The starting design was a 94-residue helical minibinder, modelled against a lysozyme inhibitor LprI-like N-terminal domain-containing protein from Azospirillaceae.

Target sequence: MSGARKEPNMRCLSAMMLVILFGITPAYADDCENAVDQAAMNTCAAEAYAQADKQLNERYKEVMATLDPARQDALKQAQRDWIKYRDSHCKAEAAAVQGGTMYGAVLNACLAETTKDRVEKLK

Starting design: MSSNERKKEIVKEMEEVYNEFVDKIDDFPGFKEQAEAVAELLDDMIKLASIPDPKKRGLRIIQQNIRFHGGGGPEELRELAEEFDELIDEYLEA

Predicted complex (target, then binder):
């Protein structure tokens, strides 16, 4: 009965005794495994989006720095259009659960995942 | 069978488990409010899983809510929530 779903016991051990390089451990807020209630899950989703947006801004600046002015202008317009698409697409997805308690978390999760995918495509 | 056909089949199974869960809520009046909250999460999962190509992150967040809230209460309701959770895993892997 107690083994119905495998718990990843290795996480507990690493967190308890070997918090050696606390500042080096990557923040994995984007998987929300440690969220313990709905408010924490909503916060985690919002933080995942904020982190993805930060990564996107950094990648955008990096790519812009490699481009001539005409290509910079083209990328700037493409990015504006993409942001508009992202916002509309994620609102449409979250509309499936509109009026429910999960609306905000679903919206932010979509924004986070879609933004992360864009970061990978801007290379 | 295509991934999309398999996912639709899993959603139908989710609906069946959801209906059984809801039907049993009145059997446990001392847990009714909490059971209704779990049922709302199951319904949200079905709704999101039914749109075309939903983002996995949103599905996983609802799954975590189901796990958090569905682990308490009468064994009969807990077992249905676990069955539903297994269907979510199947959907994500399809």
């Amino acid at each position: 009965m107690s083994g119905a779903r495998k718990e990843p016991n290795m996480r507990c051990l690493s967190a308890m005794m070997l918090v050696i390089l606390f500042g080096i451990t990557p923040a994995y807020a984007d998987d929300c495994e440690n969220a313990v209630d709905q408010a924490a899950m909503n916060t985690c989703a919002a933080e995942a989006y904020a982190q993805a947006d930060k990564q996107l801004n950094e990648r955008y600046k990096e790519v812009m720095a490699t481009l001539d002015p005409a290509r910079q202008d083209a990328l700037k317009q493409a990015q504006r259009d993409w942001i508009k698409y992202r916002d509309s697409h994620c609102k449409a997805e979250a509309a499936a659960v509109q009026g429910g308690t999960m609306y905000g978390a679903v919206l932010n999760a979509c924004l986070a995942e879609t933004t992360k995918d864009r970061v990978e495509k801007l290379k | 069978m295509s991934s999309n056909e398999r996912k639709k089949e899993i959603v139908k199974e989710m609906e069946e488990v959801y209906n059984e869960f809801v039907d049993k809520i009145d059997d446990f009046p001392g847990f009714k409010e909490q059971a209704e909250a779990v049922a709302e999460l199951l319904d949200d999962m079905i709704k999101l899983a039914s749109i075309p190509d939903p983002k996995k992150r949103g599905l996983r967040i609802i799954q975590q809510n189901i796990r958090f809230h569905g682990g308490g209460g009468p064994e009969e309701l807990r077992e249905l929530a676990e069955e539903f959770d297994e269907l979510i895993d199947e959907y994500l892997e399809a």

The binder met a largely helical surface with its second and third helices and the loop between them. Its Leu41, Asp44, Leu48 and Ile62 lay against a nonpolar patch formed by target Val97, Met102 and Val106. Binder Ile51, Lys55, Lys56 and Arg57 faced an acidic region around target Glu93 and Glu113, while binder Gln64, Asn65 and Phe68 reached target Val36, Asp37 and Met41. All structures were computed, so every effect on binding described here is a prediction rather than a measurement.

## Trial 1: Position 41

L41N was predicted to be neutral. In helix 2, leucine had rested against target Met102, which the polar asparagine only grazed. New hydrogen bonds from binder Gln64 to the target Glu33 backbone and from binder Asn65 to target Gln38 may have compensated. The starting design remained the running best.

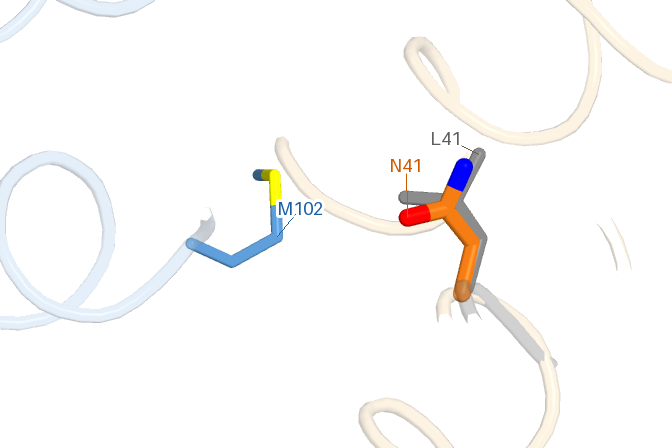
L41N beside target Met102, with the old side chain gray, the new one orange and target residues blue. Only one of the repeated predictions is pictured each time, with dashes for its possible hydrogen bonds; the text follows the consensus of the predictions, so the two can differ.

## Trial 2: Position 55

K55E was predicted to be strongly deleterious. The loop lysine had lain against target Glu93, Cys110 and Glu113, with a backbone hydrogen bond to Glu93. The variant could not be placed reliably on the target, plausibly because a carboxylate was repelled by this acidic neighbourhood.

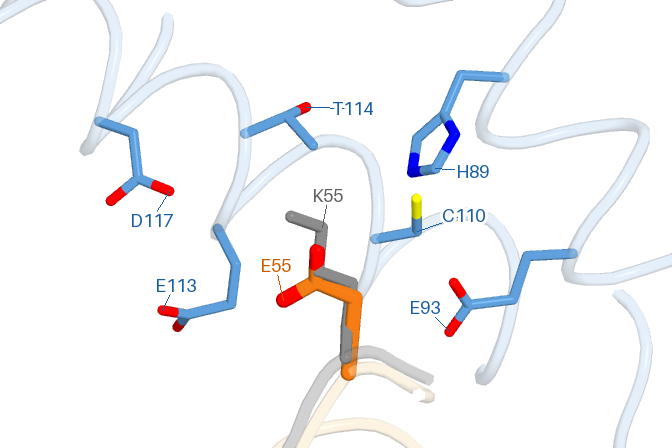
K55E among target Glu93, Cys110, Glu113 and Asp117.

## Trial 3: Position 86

The predicted effect of E86D was neutral. Neither acid made lasting contact with the target from helix 4, and although the binder settled differently, the mutation was not kept.

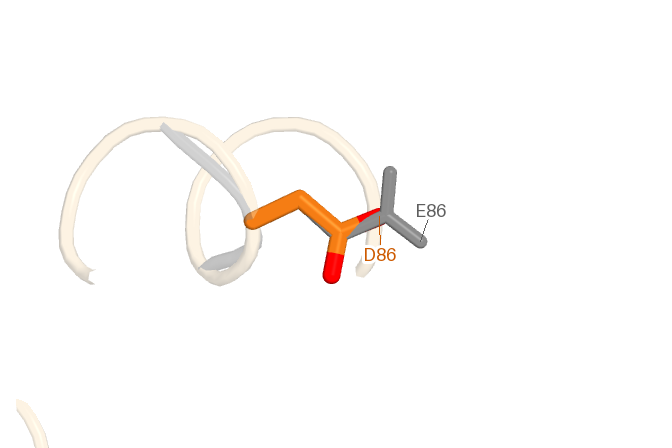
E86D, with the old binder superimposed on the new pose and no target residue near enough to draw.

## Trial 4: Positions 61 and 64

I61V+Q64R was predicted to be neutral. In helix 3, Ile61 had only brushed the target, whereas valine sat against target Met102 and Ala105 in an altered pose. Position 64 exchanged target Met41 for Cys32 and Glu33, and binder Phe68 picked up Met41. The contacts appeared to be redistributed without net gain.

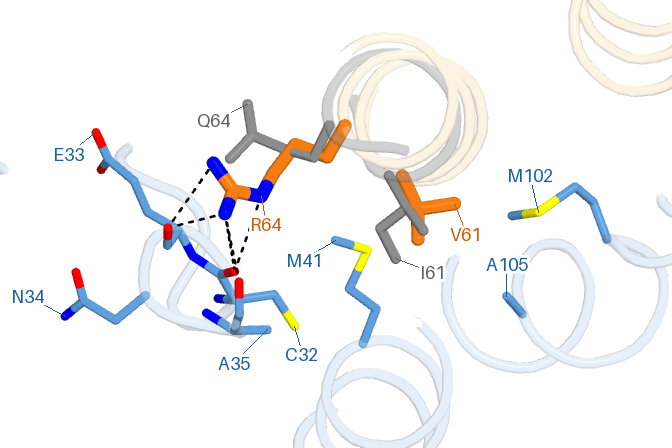
I61V+Q64R with target Cys32, Glu33, Met41, Met102 and Ala105.

## Trial 5: Positions 51 and 61

I51V+I61R was predicted to be severely deleterious, and no credible complex emerged. Binder Ile51 had leaned on target Glu93, while Ile61 faced target Met41, Ala105 and Ala109. A long, charged arginine would probably fit poorly among these nonpolar residues, although shortening the loop side chain may also have contributed.

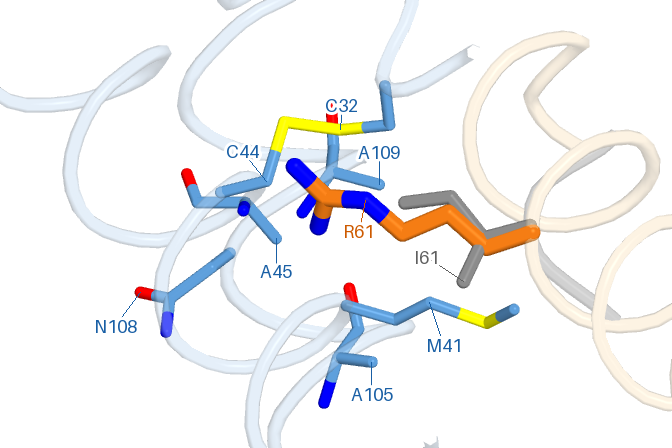
I61R superimposed on the earlier pose, near target Met41, Ala105 and Ala109.

## Trial 6: Positions 53 and 57

D53E+R57K was predicted to be deleterious. Either acid at loop position 53 only skimmed target Glu93. Arg57, in helix 3, had formed a salt bridge with target Asp30, contacted Ala109 and hydrogen-bonded through its backbone to Glu113. Lysine retained only a hydrogen bond to the Asp30 backbone. As the binder moved, its Lys56 also lost a backbone bond to Glu113, suggesting that this end of the helix had come loose.

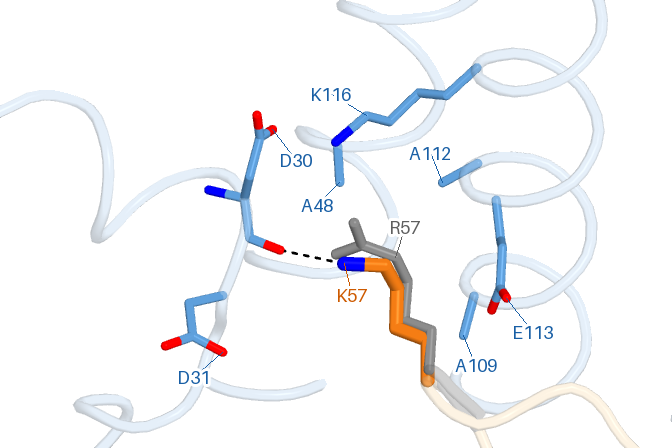
R57K near target Asp30, Ala109 and Glu113.

## Trial 7: Position 57

For R57W, the prediction was neutral. Tryptophan gave up the salt bridge to target Asp30 but covered target Cys32, Ala48, Ala109 and Ala112 and preserved the backbone bond to Glu113. A positive charge was thus apparently dispensable here.

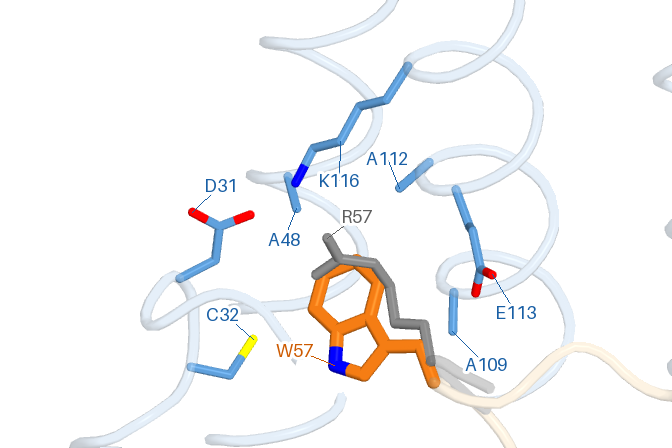
R57W with target Cys32, Ala48, Ala109, Ala112 and Glu113.

## Trial 8: Positions 55 and 57

K55R+R57E was predicted to be deleterious. Binder Arg55 kept the lysine's contacts and added salt bridges to target Glu113 and Asp117. Binder Glu57 held its backbone bond to Glu113 but lost target Asp30 and Ala109. Placing an acid beside Glu113 seemed the likelier liability, though the pair did not isolate it.

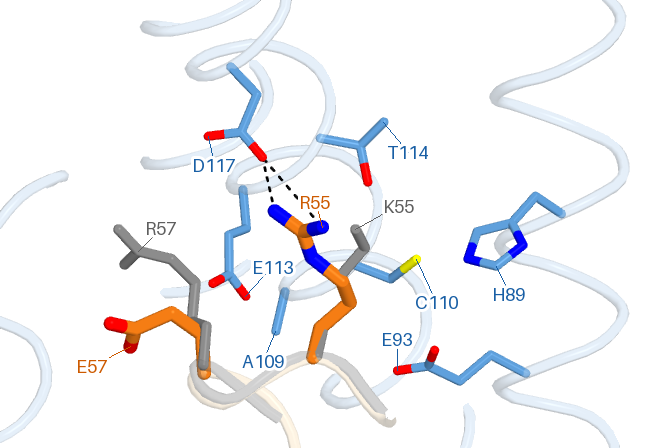
K55R+R57E near target Glu93, Ala109, Glu113 and Asp117.

## Trial 9: Positions 37 and 57

A37R+R57A was predicted to be beneficial and became the running best. In helix 2, Arg37 just reached target Gln38, where alanine had made no stable contact. Binder Ala57 relinquished target Asp30 but kept Ala109 and the backbone bond to Glu113, and the repositioned binder brought its Ile61 against target Cys32. Removing a positive charge near target Lys116 may have helped, but neither mutation could be credited alone.

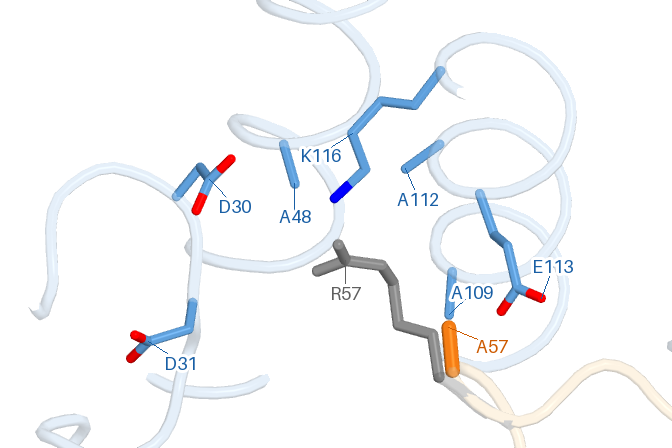
R57A near target Asp30, Ala109, Glu113 and Lys116.

## Trial 10: Positions 47 and 60

K47E+R60I was predicted to be deleterious. In helix 2, glutamate lay against target Ala96, which lysine had only grazed. In helix 3, isoleucine lost the arginine's faint contact with target Glu33, and the binder moved. These small changes did not explain the result, although both mutations made the binder more negative opposite an acidic surface.

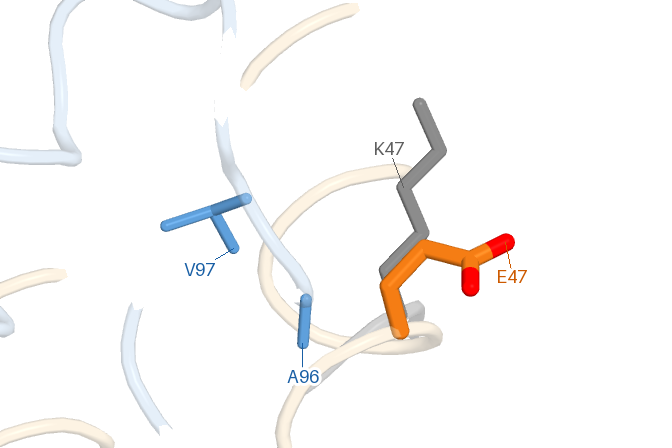
K47E beside target Ala96 and Val97.

## Trial 11: Positions 65 and 71

The pair N65M+G71A was predicted to be beneficial, and both mutations were carried forward. Binder Asn65 had touched target Met41 and Met102; methionine kept both and extended to target Asp37 and Gln38, while binder Ile61 left Cys32 in the adjusted pose. A flexible, nonpolar side chain plausibly suited the space between the target methionines. Binder Ala71, like the glycine it replaced, made no lasting contact but may have steadied helix 3.

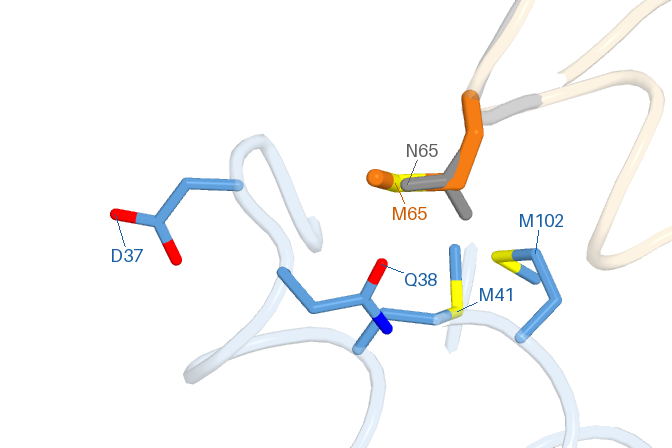
N65M with target Asp37, Gln38, Met41 and Met102, the old binder superimposed on the new pose.

## Trial 12: Positions 51 and 86

I51N+E86W was predicted to be deleterious. Asparagine replaced the isoleucine's packing against target Glu93 with a hydrogen bond to its backbone, and binder Trp86 stayed clear of the target. Binder Lys55 gained a salt bridge to target Asp117, but binder Asp44 and Ile62 both lost target Met102. The new polar contacts may not have repaid the lost packing.

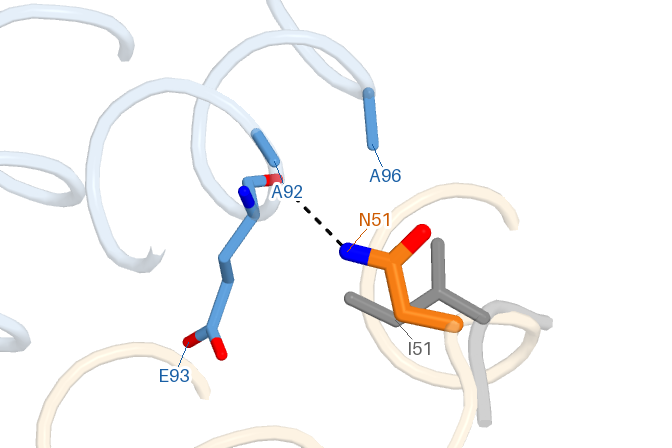
I51N near target Ala92, Glu93 and Ala96.

## Trial 13: Positions 65 and 69

M65K+H69L was also predicted to be deleterious. Binder Lys65 hydrogen-bonded to target Gln38 and still touched Met41, but lost Asp37 and Met102. Position 69 of helix 3 had no stable contact before or after. With the binder displaced, its Arg37 lost hydrogen bonds to target Gln38 and Thr101 that the running best had acquired. The result was consistent with a preference for a nonpolar residue at position 65.

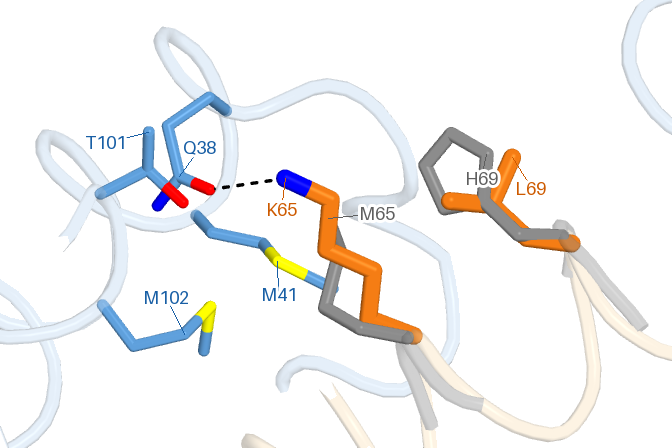
M65K+H69L with target Gln38, Met41, Thr101 and Met102, the old binder superimposed on the new pose.

## Trial 14: Positions 68 and 86

F68L+E86H was predicted to be neutral. In helix 3, leucine retained the phenylalanine's contact with target Val36 but not with Asp37, and binder His86 lay away from the interface. The aromatic ring appeared unnecessary, but the running best was unchanged.

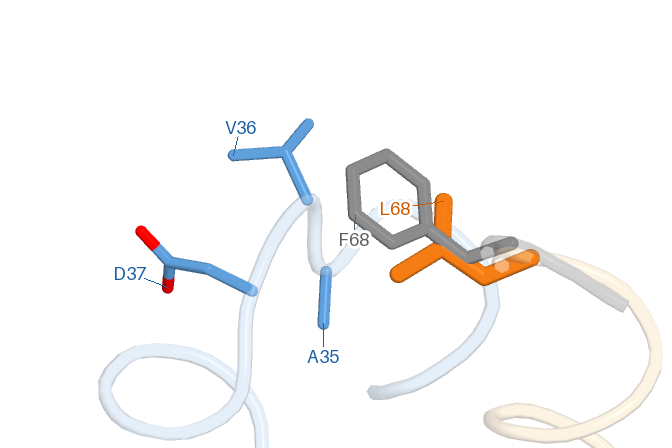
F68L beside target Ala35, Val36 and Asp37.

## Trial 15: Positions 55 and 79

A neutral effect was predicted for K55R+E79D, which was not retained. Binder Arg55 again added salt bridges to target Glu113 and Asp117, with some movement of the binder, while position 79 in helix 4 remained out of contact. Either basic residue seemed acceptable at position 55, which pointed further to R57E as the liability in trial 8.

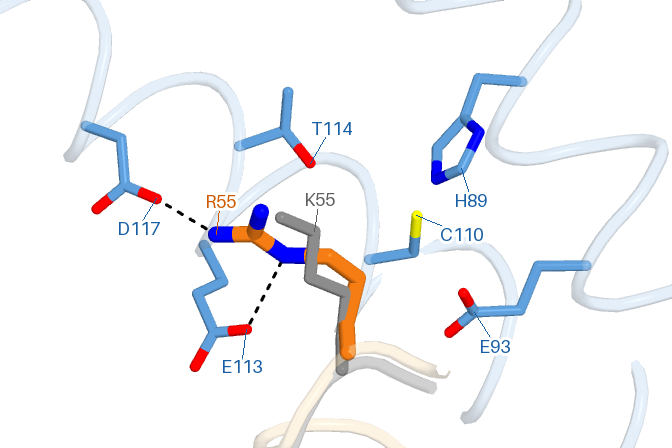
K55R among target Glu93, Cys110, Glu113 and Asp117.

## Trial 16: Position 44

D44S was predicted to be neutral. Aspartate had rested against target Val97 and Met102, whereas the shorter serine only brushed Val97. Binder Glu40 formed new hydrogen bonds with target Thr101, perhaps offsetting the loss.

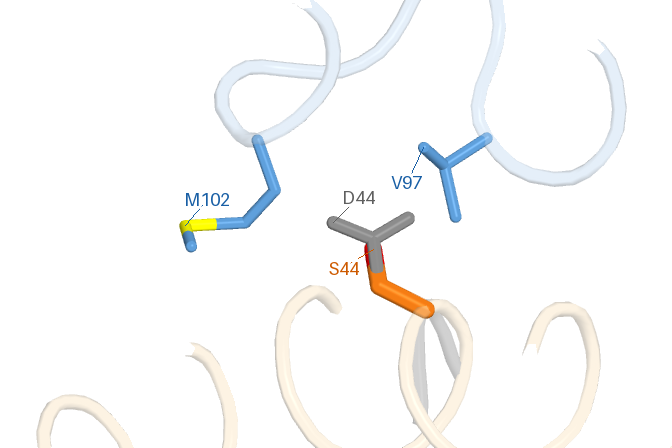
D44S beside target Val97 and Met102.

## Trial 17: Positions 51 and 57

I51D+A57R was predicted to be strongly deleterious, with no dependable binding arrangement. Binder Ile51 had lain against target Glu93, and Ala57 against target Tyr28, Ala109 and Glu113. Because the starting design had accommodated Arg57, repulsion between the new aspartate and Glu93 was the more plausible cause, though this remained an inference.

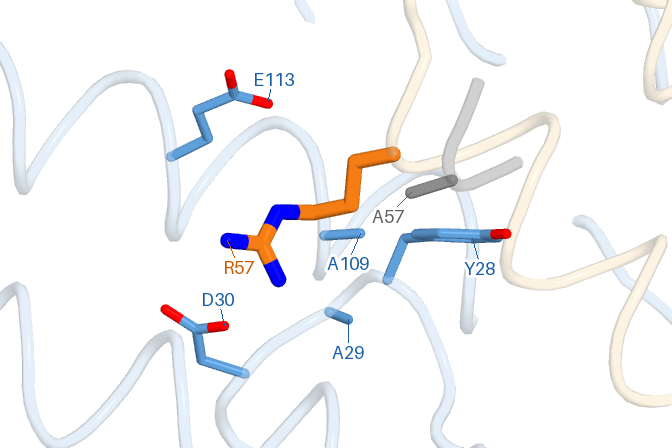
A57R near target Tyr28, Asp30, Ala109 and Glu113.

## Trial 18: Position 68

F68A was predicted to be beneficial and joined the running best. Alanine kept the contact with target Val36 and gave up Asp37. The binder resettled, pressing its Ile61 against target Met102, Ala105 and Val106. Removing the ring probably let helix 3 seat more closely, something the still bulky leucine had apparently not allowed.

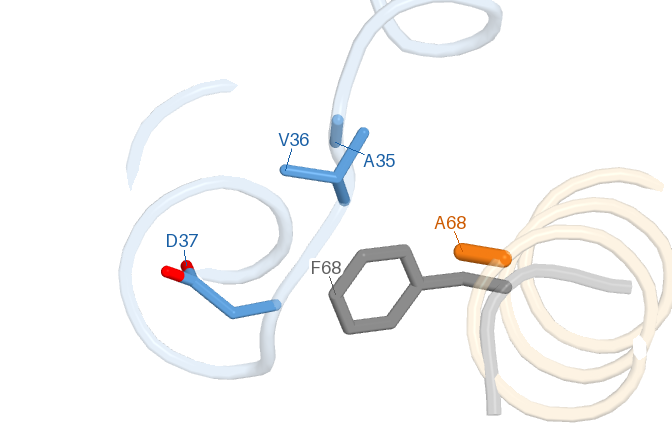
F68A beside target Ala35, Val36 and Asp37.

## Trial 19: Positions 44 and 62

D44W+I62F was predicted to be strongly deleterious. Binder Trp44 reached beyond target Val97 to Gly99 and Gly100, and binder Phe62 added Val97 and Met102 to the isoleucine's contact with Val106. However, binder Leu41 lost target Met102, Leu48 lost Glu93 and Ile61 lost Val106. Together, the larger rings seemed to wedge their neighbours off the surface.

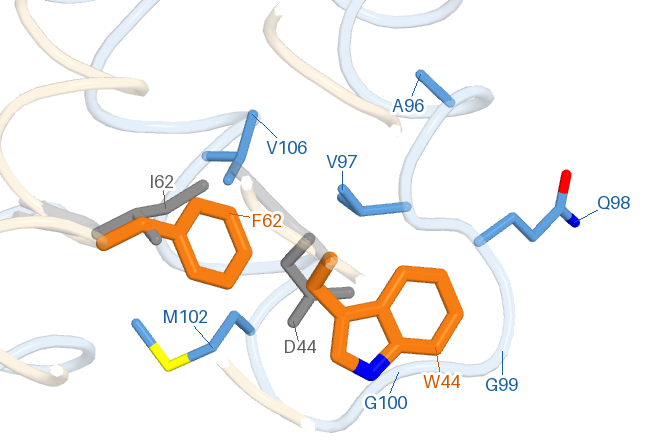
D44W+I62F with target Val97, Gly99, Gly100, Met102 and Val106.

## The resulting design

The best design overall came from trial 18 and carried A37R+R57A+N65M+F68A+G71A. Its interface was modelled with confidence, and it was predicted to be a large improvement on the start.

Final design: MSSNERKKEIVKEMEEVYNEFVDKIDDFPGFKEQAERVAELLDDMIKLASIPDPKKAGLRIIQQMIRAHGAGGPEELRELAEEFDELIDEYLEA

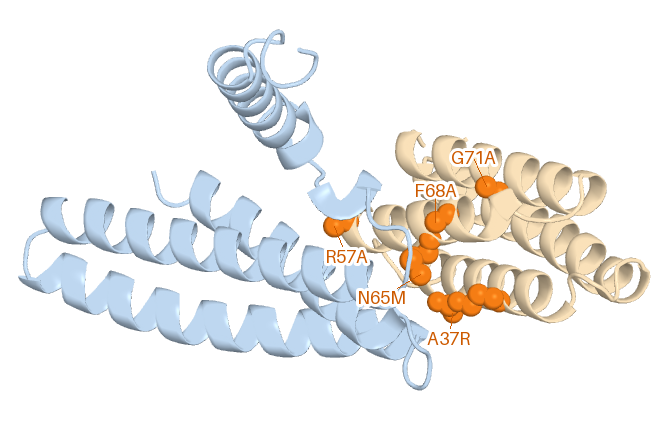
The final complex, with the target pale blue, the binder pale orange and the changed side chains as orange spheres.

## What the predictions favor

The predictions favor aliphatic side chains over the target's nonpolar patch around Met41, Val97, Met102, Ala105 and Val106. Binder Ile61 and Met65 filled this region, supported by Leu48, Ile62 and the more tolerant Leu41. Alanine suited binder position 68, apparently by allowing a closer approach, and a small polar residue sufficed at 44.

Along the acidic region, the models favor lysine or arginine at binder position 55 and backbone hydrogen bonds from positions 55 to 57 to target Glu93 and Glu113, for which alanine at 57 was enough. Isoleucine appears the safest choice at 51, since every replacement occurred in a deleterious pair. At the rim, binder Arg37 hydrogen-bonded to target Gln38 and Thr101, and binder Gln64 to the backbone of target Glu33 and Ala35.

The clearest predicted liability is an acid at binder position 55. Paired mutations also argue against acids at 51 and 57, positive charges at 61 and 65, and large aromatic rings at 44 and 62 together.